# Side-chain preferences of a nanobody against a DUF1488 protein

The surface covered by this nanobody consists mainly of two β-strands, their neighbouring loops and one residue of a helix. It belongs to a DUF1488 domain-containing protein from Burkholderiaceae. None of the binders described here has been made or assayed; all structures and effects on binding are predictions.

Target sequence: MTSKLSIHAAISADRASVSFVAFSREQAIQCNITRKALEQYFWAPVGASDERLLKALSDGYERISARVHRKFLAHPSTSIYLDVIDFSS

Starting nanobody: QVQLVESGGGLVQAGGSLRLSCAASGRTDSIAAVGWYRQAPGKQRELVAAIWNNGITGYGDFVKGRFTISRGNAKNTVYLQMNSLSVEDTAVYYCAALDPSSPNTALLRLRDMSYWGQGTQVTVSS

Backbone model:
């Protein structure tokens, strides 16, 4: 499978979250999204393999990135951490 | 303090490859992240790639998988491998480093960079 990722992503050692970078012309922001958020709101099956989890992030990147930017605007001096709550409204 | 020196620039034919190096010296334990920026004549400096001290990397959309940022071992050198170069990649390339005392070290942003190299010219001919 050819990756469509424009981002580099890493799955945490406990496999509960994925680190990635939200990138723009002048800046880059390290971010995290939980496995639970990817499973509940994106196309990762419950218990997904690492490959399927990364695919869900890649396929959902536009929506996930938009949420990162909104959260960053609200809290510009903190790291961005996305969980199920960030997508439930 | 930290000094950054870029090398590896030059003239290359379209489709070719170059490897840029950013050698850091001084208090290199005072580096949280390194970014490669580029600036073409008459344009704004733009972020090309970034690498944090925890190994996380990121790339601008225009890179499209052609470039790879990496870090050497304990010598505090950061590389940018550039493949499939086109004339639009012609620019001065700068490395910049973020100090750990920055308010948000997860954020690498042009105006927040603590140290800058002198730049290395990359020229891609058709």
């Amino acid at each position: 499978m050819t990756s469509k990722l424009s981002i580099h992503a890493a799955i945490s050692a406990d496999r509960a979250s994925v680190s990635f970078v939200a990138f723009s012309r002048e800046q880059a922001i390290q971010c995290n999204i939980t496995r639970k958020a990817l499973e509940q709101y994106f196309w990762a099956p419950v218990g997904a393999s690492d490959e399927r989890l990364l695919k869900a992030l890649s396929d959902g990147y536009e929506r996930i990135s938009a949420r990162v930017h909104r959260k960053f605007l609200a809290h510009p001096s903190t790291s961005i951490y996305l969980d199920v709550i960030d997508f439930s409204s | 303090q930290v000094q950054l020196v870029e090398s590896g620039g030059g003239l290359v034919q379209a489709g070719g490859s170059l490897r840029l190096s950013c050698a850091a010296s001084g208090r290199t334990d005072s580096i949280a992240a390194v970014g490669w920026y580029r600036q073409a004549p008459g344009k704004q400096r733009e972020l090309v790639a970034a690498i944090w001290n925890n190994g996380i990397t990121g790339y601008g959309d225009f890179v499209k998988g052609r470039f790879t940022i990496s870090r050497g071992n304990a010598k505090n050198t950061v590389y940018l491998q550039m493949n499939s170069l086109s004339v639009e990649d012609t620019a001065v390339y700068y490395c910049a480093a973020l100090d750990p005392s920055s308010p948000n070290t997860a954020l690498l942003r042009l105006r927040d960079m603590s140290y800058w190299g002198q730049g290395t010219q990359v020229t891609v001919s058709s």

Residues are numbered sequentially along each chain, without an antibody numbering scheme. Initially, the binder's CDR3 forms backbone hydrogen bonds with target E26, A28 and Q30, while CDR2 meets target H8, V21, A28 and Q30. Each step makes one mutation in the template, the best design up to that point.

## 1. L108→T

The binder carrying L108→T is predicted to underperform the template in binding the target. In CDR3, L108 pairs its backbone with that of target A28. The variant cannot be placed reliably on the target, so the fate of this bond is unknown, but a shorter, more polar side chain may support the pairing less well.

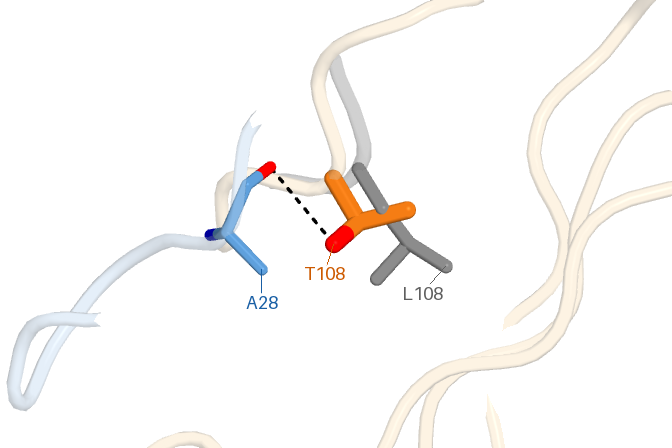
L108→T beside target A28, with the old side chain in gray, the new one in orange and the target in blue. Only one of the repeated predictions is pictured each time, with dashes for its possible hydrogen bonds; the discussion ignores those that don't recur across predictions.

## 2. A106→V

Predicted affinity after A106→V is reduced. Binder A106 makes a main-chain hydrogen bond with target Q30, whereas the valine variant has no dependable modelled position. Branching so close to the backbone may crowd this pairing.

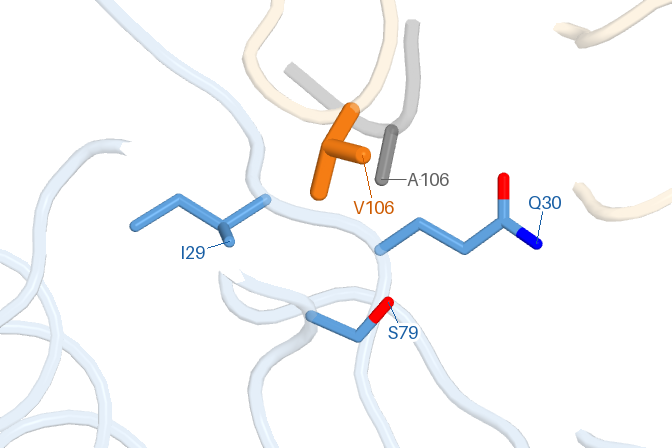
A106→V with target I29, Q30 and S79.

## 3. W52→L

Per the model, W52→L probably impairs recognition of the target severely. The CDR2 tryptophan lies across target V21, A28 and Q30, bridging both strands. The variant's placement is uncertain, but leucine is plausibly too small to replace the broad indole ring.

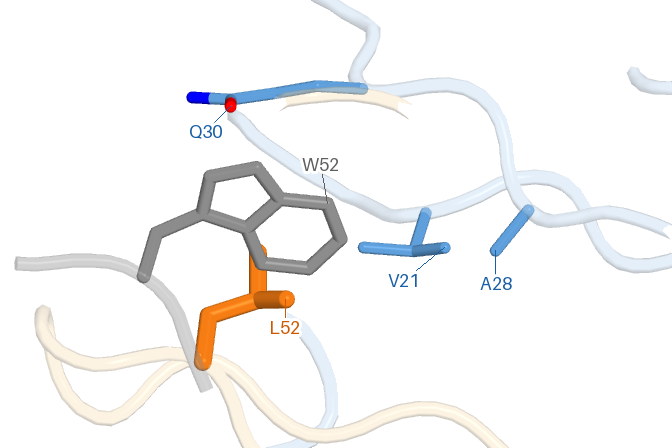
W52→L with target V21, A28 and Q30.

## 4. G58→P

Should G58→P be made, recognition is expected to deteriorate sharply. G58, in CDR2, only grazes target V21 and F23, and no trustworthy complex emerges with proline. Such light contact may reflect a tight space, or a backbone shape, that only glycine suits.

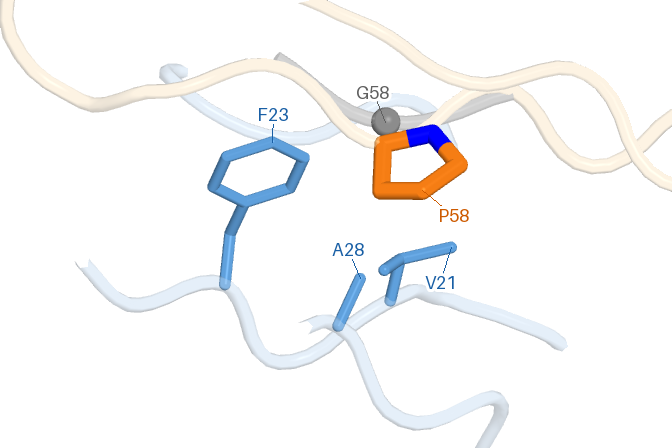
G58→P laid onto the template's pose, with target V21, F23 and A28.

## 5. G58→D

With G58→D applied, predicted binding is greatly reduced. The new contacts cannot be assigned with confidence, but aspartate would bring both bulk and charge to the nonpolar target residues V21 and F23.

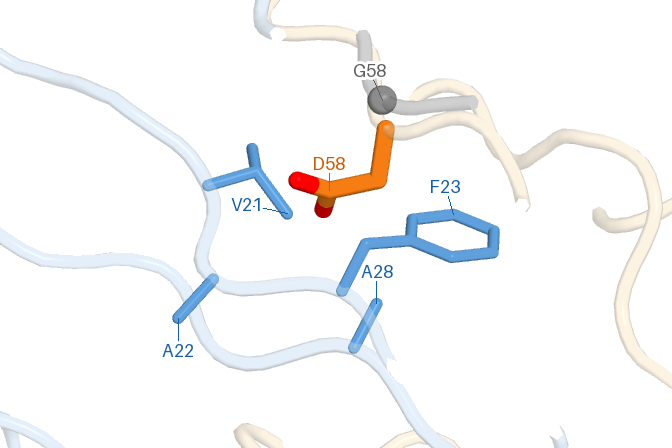
G58→D superimposed on the template's pose, with target V21, A22, F23 and A28.

## 6. I56→W

The binder carrying I56→W roughly matches the template in predicted binding. In CDR2, I56 rests against target Q30. Tryptophan keeps that contact, adds target H8, S19, F20 and V21, and hydrogen-bonds to H8, while binder Y59 trades target H8 for S6. The wider footprint brings no evident gain, and the template keeps isoleucine.

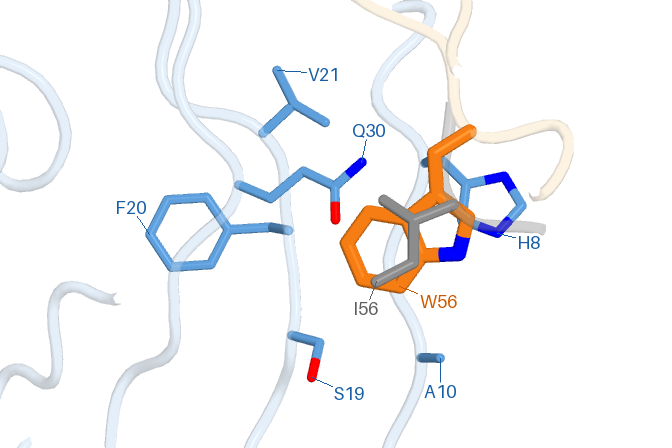
I56→W with target H8, S19, F20, V21 and Q30.

## 7. I56→L

Computed affinity after I56→L is improved. Leucine retains the contact with target Q30 and also reaches A9, S19 and F20. Because the two side chains are isomers, the gain probably comes from shape, with the branch one carbon further out fitting this patch better. L56 enters the template.

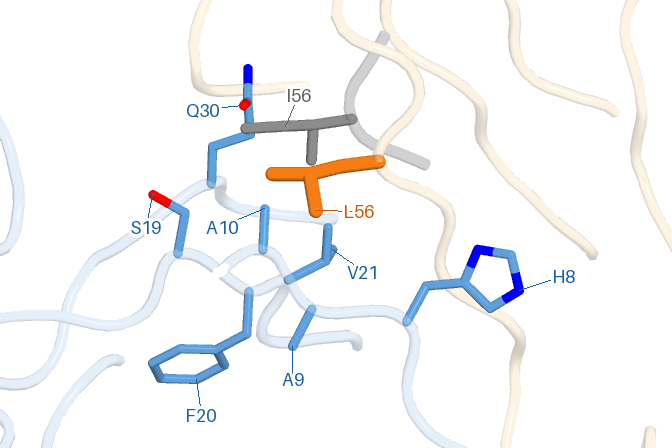
I56→L with target A9, S19, F20 and Q30.

## 8. T57→H

According to the model, T57→H probably enhances recognition. Both residues lie against target H8 and hydrogen-bond to it, although an imidazole ring may offer the better packing surface. Elsewhere, binder A50 gains contact with target F23, and framework L47 loses its backbone bond to target R25, so the source of the benefit is unclear. H57 is carried forward with L56.

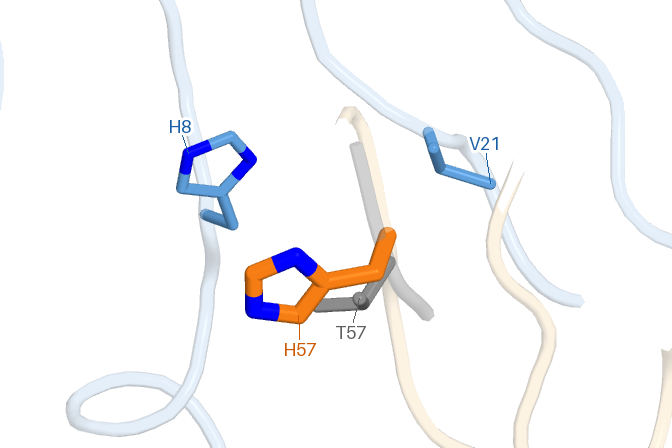
T57→H with target H8 and V21.

## 9. L56→F

If L56→F is made, recognition is predicted to deteriorate. Phenylalanine keeps leucine's contacts with target H8, S19 and F20 but exchanges A9 and Q30 for A10 and V21. The bond from binder L47 to target R25 also returns. A rigid ring seemingly fits this patch less well than leucine, which stays.

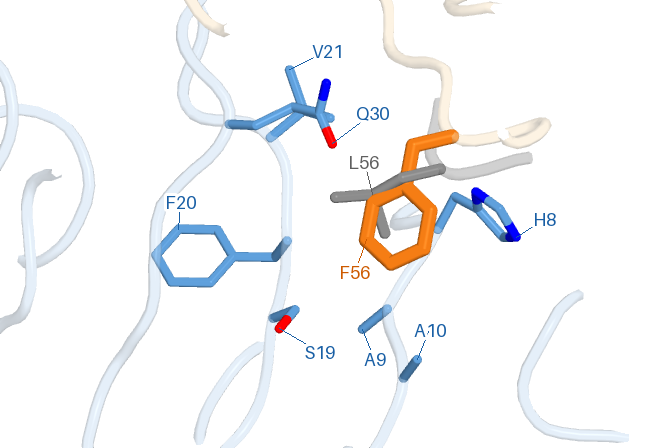
L56→F with target H8, A9, A10, S19, F20, V21 and Q30.

## 10. W52→V

With W52→V applied, modelled binding is much weaker. Valine only brushes target V21 and Q30 and no longer reaches A28, which supports the inference that this position needs a large side chain to span the strands.

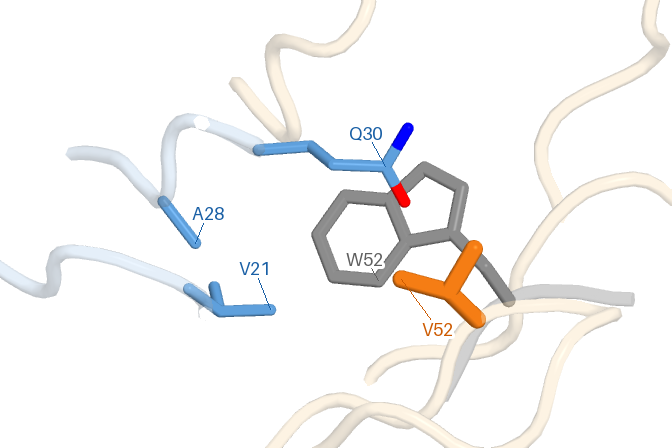
W52→V with target V21, A28 and Q30.

## 11. A106→S

The A106→S variant is expected to bind about as well as the template. Serine preserves the backbone bond to target Q30 and adds some packing against it. A small polar group thus appears tolerated, but alanine is retained.

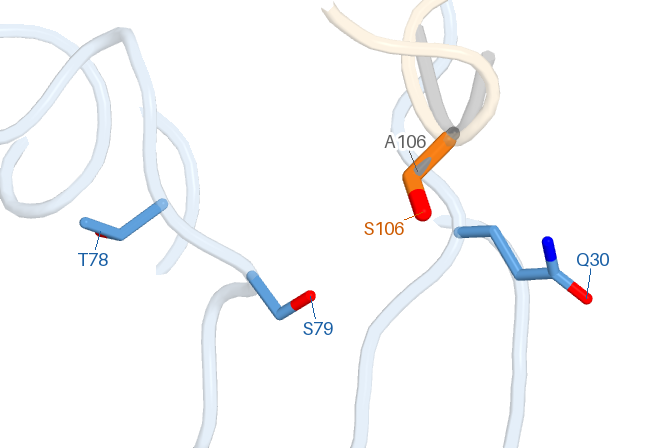
A106→S with target Q30, T78 and S79.

## 12. W52→S

Predicted affinity after W52→S falls steeply, and the model finds no convincing arrangement of the complex. Serine presumably offers almost none of the surface that tryptophan lays over target V21, A28 and Q30.

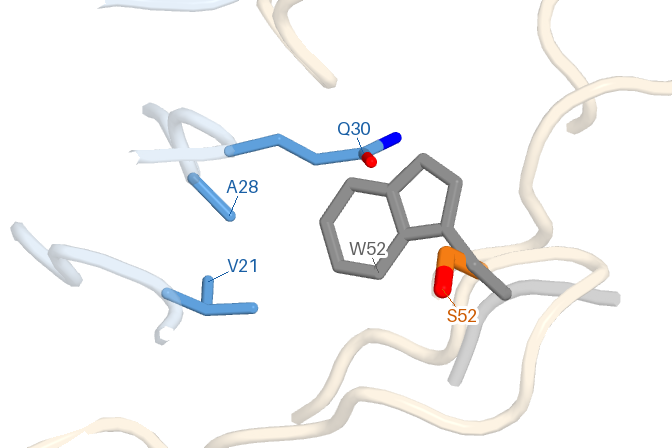
W52→S with target V21, A28 and Q30.

## 13. G58→Q

Per the model, G58→Q probably impairs recognition greatly. Glycine's close approach to target V21 and F23 gives way to an uncertain pose. Since glutamine is neutral, charge alone cannot explain the losses at this position; lack of room for a side chain would account for proline, aspartate and glutamine alike.

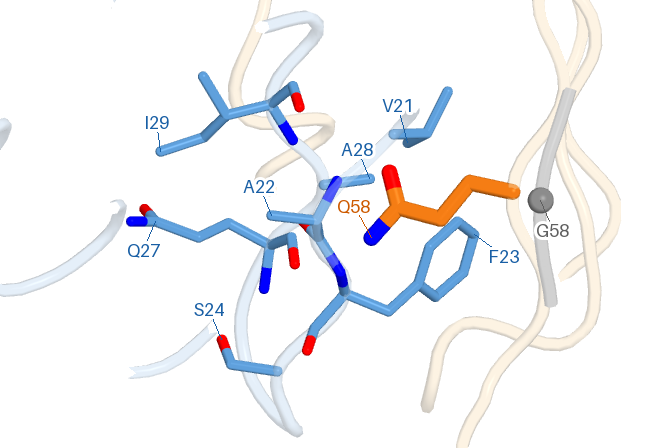
G58→Q laid onto the template's pose, with target residues including V21, F23, Q27 and A28.

## 14. L108→D

Should L108→D be made, recognition is expected to deteriorate markedly. The binder shifts, and the backbone of residue 108 pairs with target Q30 instead of A28. Binder A106 loses its own bond to Q30, and binder L107 leaves target Q27 and I29. New bonds from binder Q44 and L47 to target R25, and contact between binder R109 and target F72, do not compensate. Together with the threonine result, this suggests that nonpolar leucine helps hold CDR3 in register.

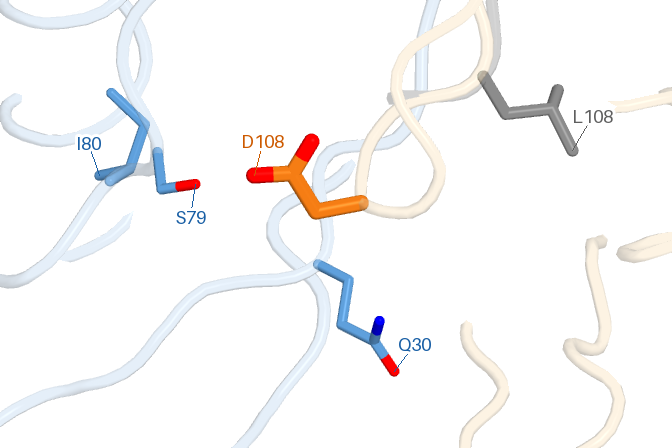
L108→D with the template laid onto the new pose, beside target Q30, S79 and I80.

## 15. N54→S

With N54→S applied, predicted binding is essentially maintained. The CDR2 asparagine hydrogen-bonds to target Q30, which the shorter serine scarcely reaches. That bond apparently contributes little, and the template is unchanged.

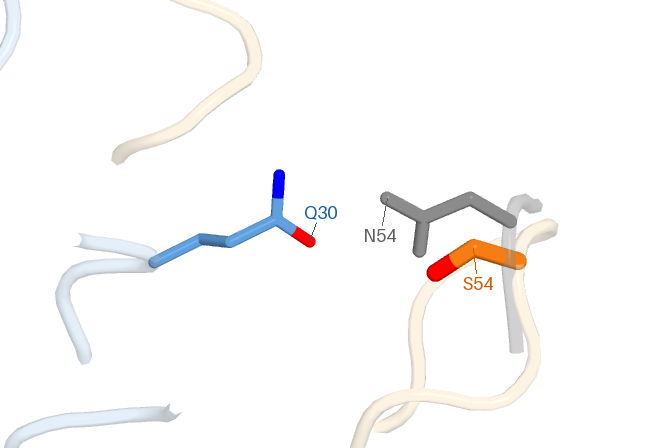
N54→S with target Q30.

## 16. A106→N

The binder carrying A106→N is predicted to outperform the template. Asparagine keeps the backbone pairing with target Q30, packs against that residue, and adds hydrogen bonds to it and to the backbone of target T78. Its amide plausibly reaches partners that serine cannot, without valine's branch beside the main chain. N106 is adopted.

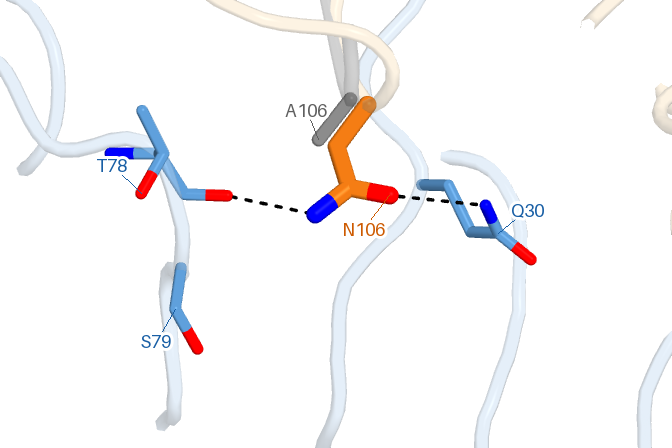
A106→N with target Q30, T78 and S79.

## What the target favors

The best design combines I56→L, T57→H and A106→N. It is predicted to bind far better than the starting nanobody, and its interface is modelled with confidence.

Final nanobody: QVQLVESGGGLVQAGGSLRLSCAASGRTDSIAAVGWYRQAPGKQRELVAAIWNNGLHGYGDFVKGRFTISRGNAKNTVYLQMNSLSVEDTAVYYCAALDPSSPNTNLLRLRDMSYWGQGTQVTVSS

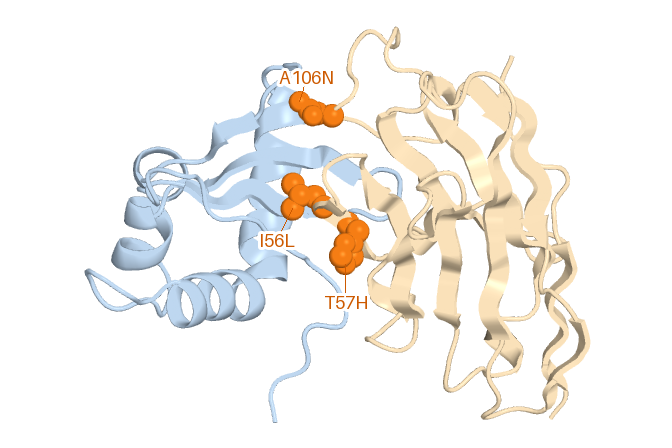
The final complex, with the target in pale blue, the binder in pale orange and the side chains that differ from the start as orange spheres.

In CDR2, the predictions favor a broad tryptophan at position 52, over target V21, A28 and Q30, and glycine at 58, beside target V21 and F23. Every replacement tried at either position carries a large predicted cost. Position 56 does best with leucine, although aromatic rings also make extensive contact. Histidine is preferred to threonine at 57, against target H8, while 54 accepts asparagine or serine.

In CDR3, the predictions favor backbone pairing with target A28 and Q30, with leucine at binder position 108 and, at 106, an asparagine that links target Q30 and T78. They argue against shrinking residue 52, adding a side chain at 58, β-branching at 106, and short polar or acidic residues at 108.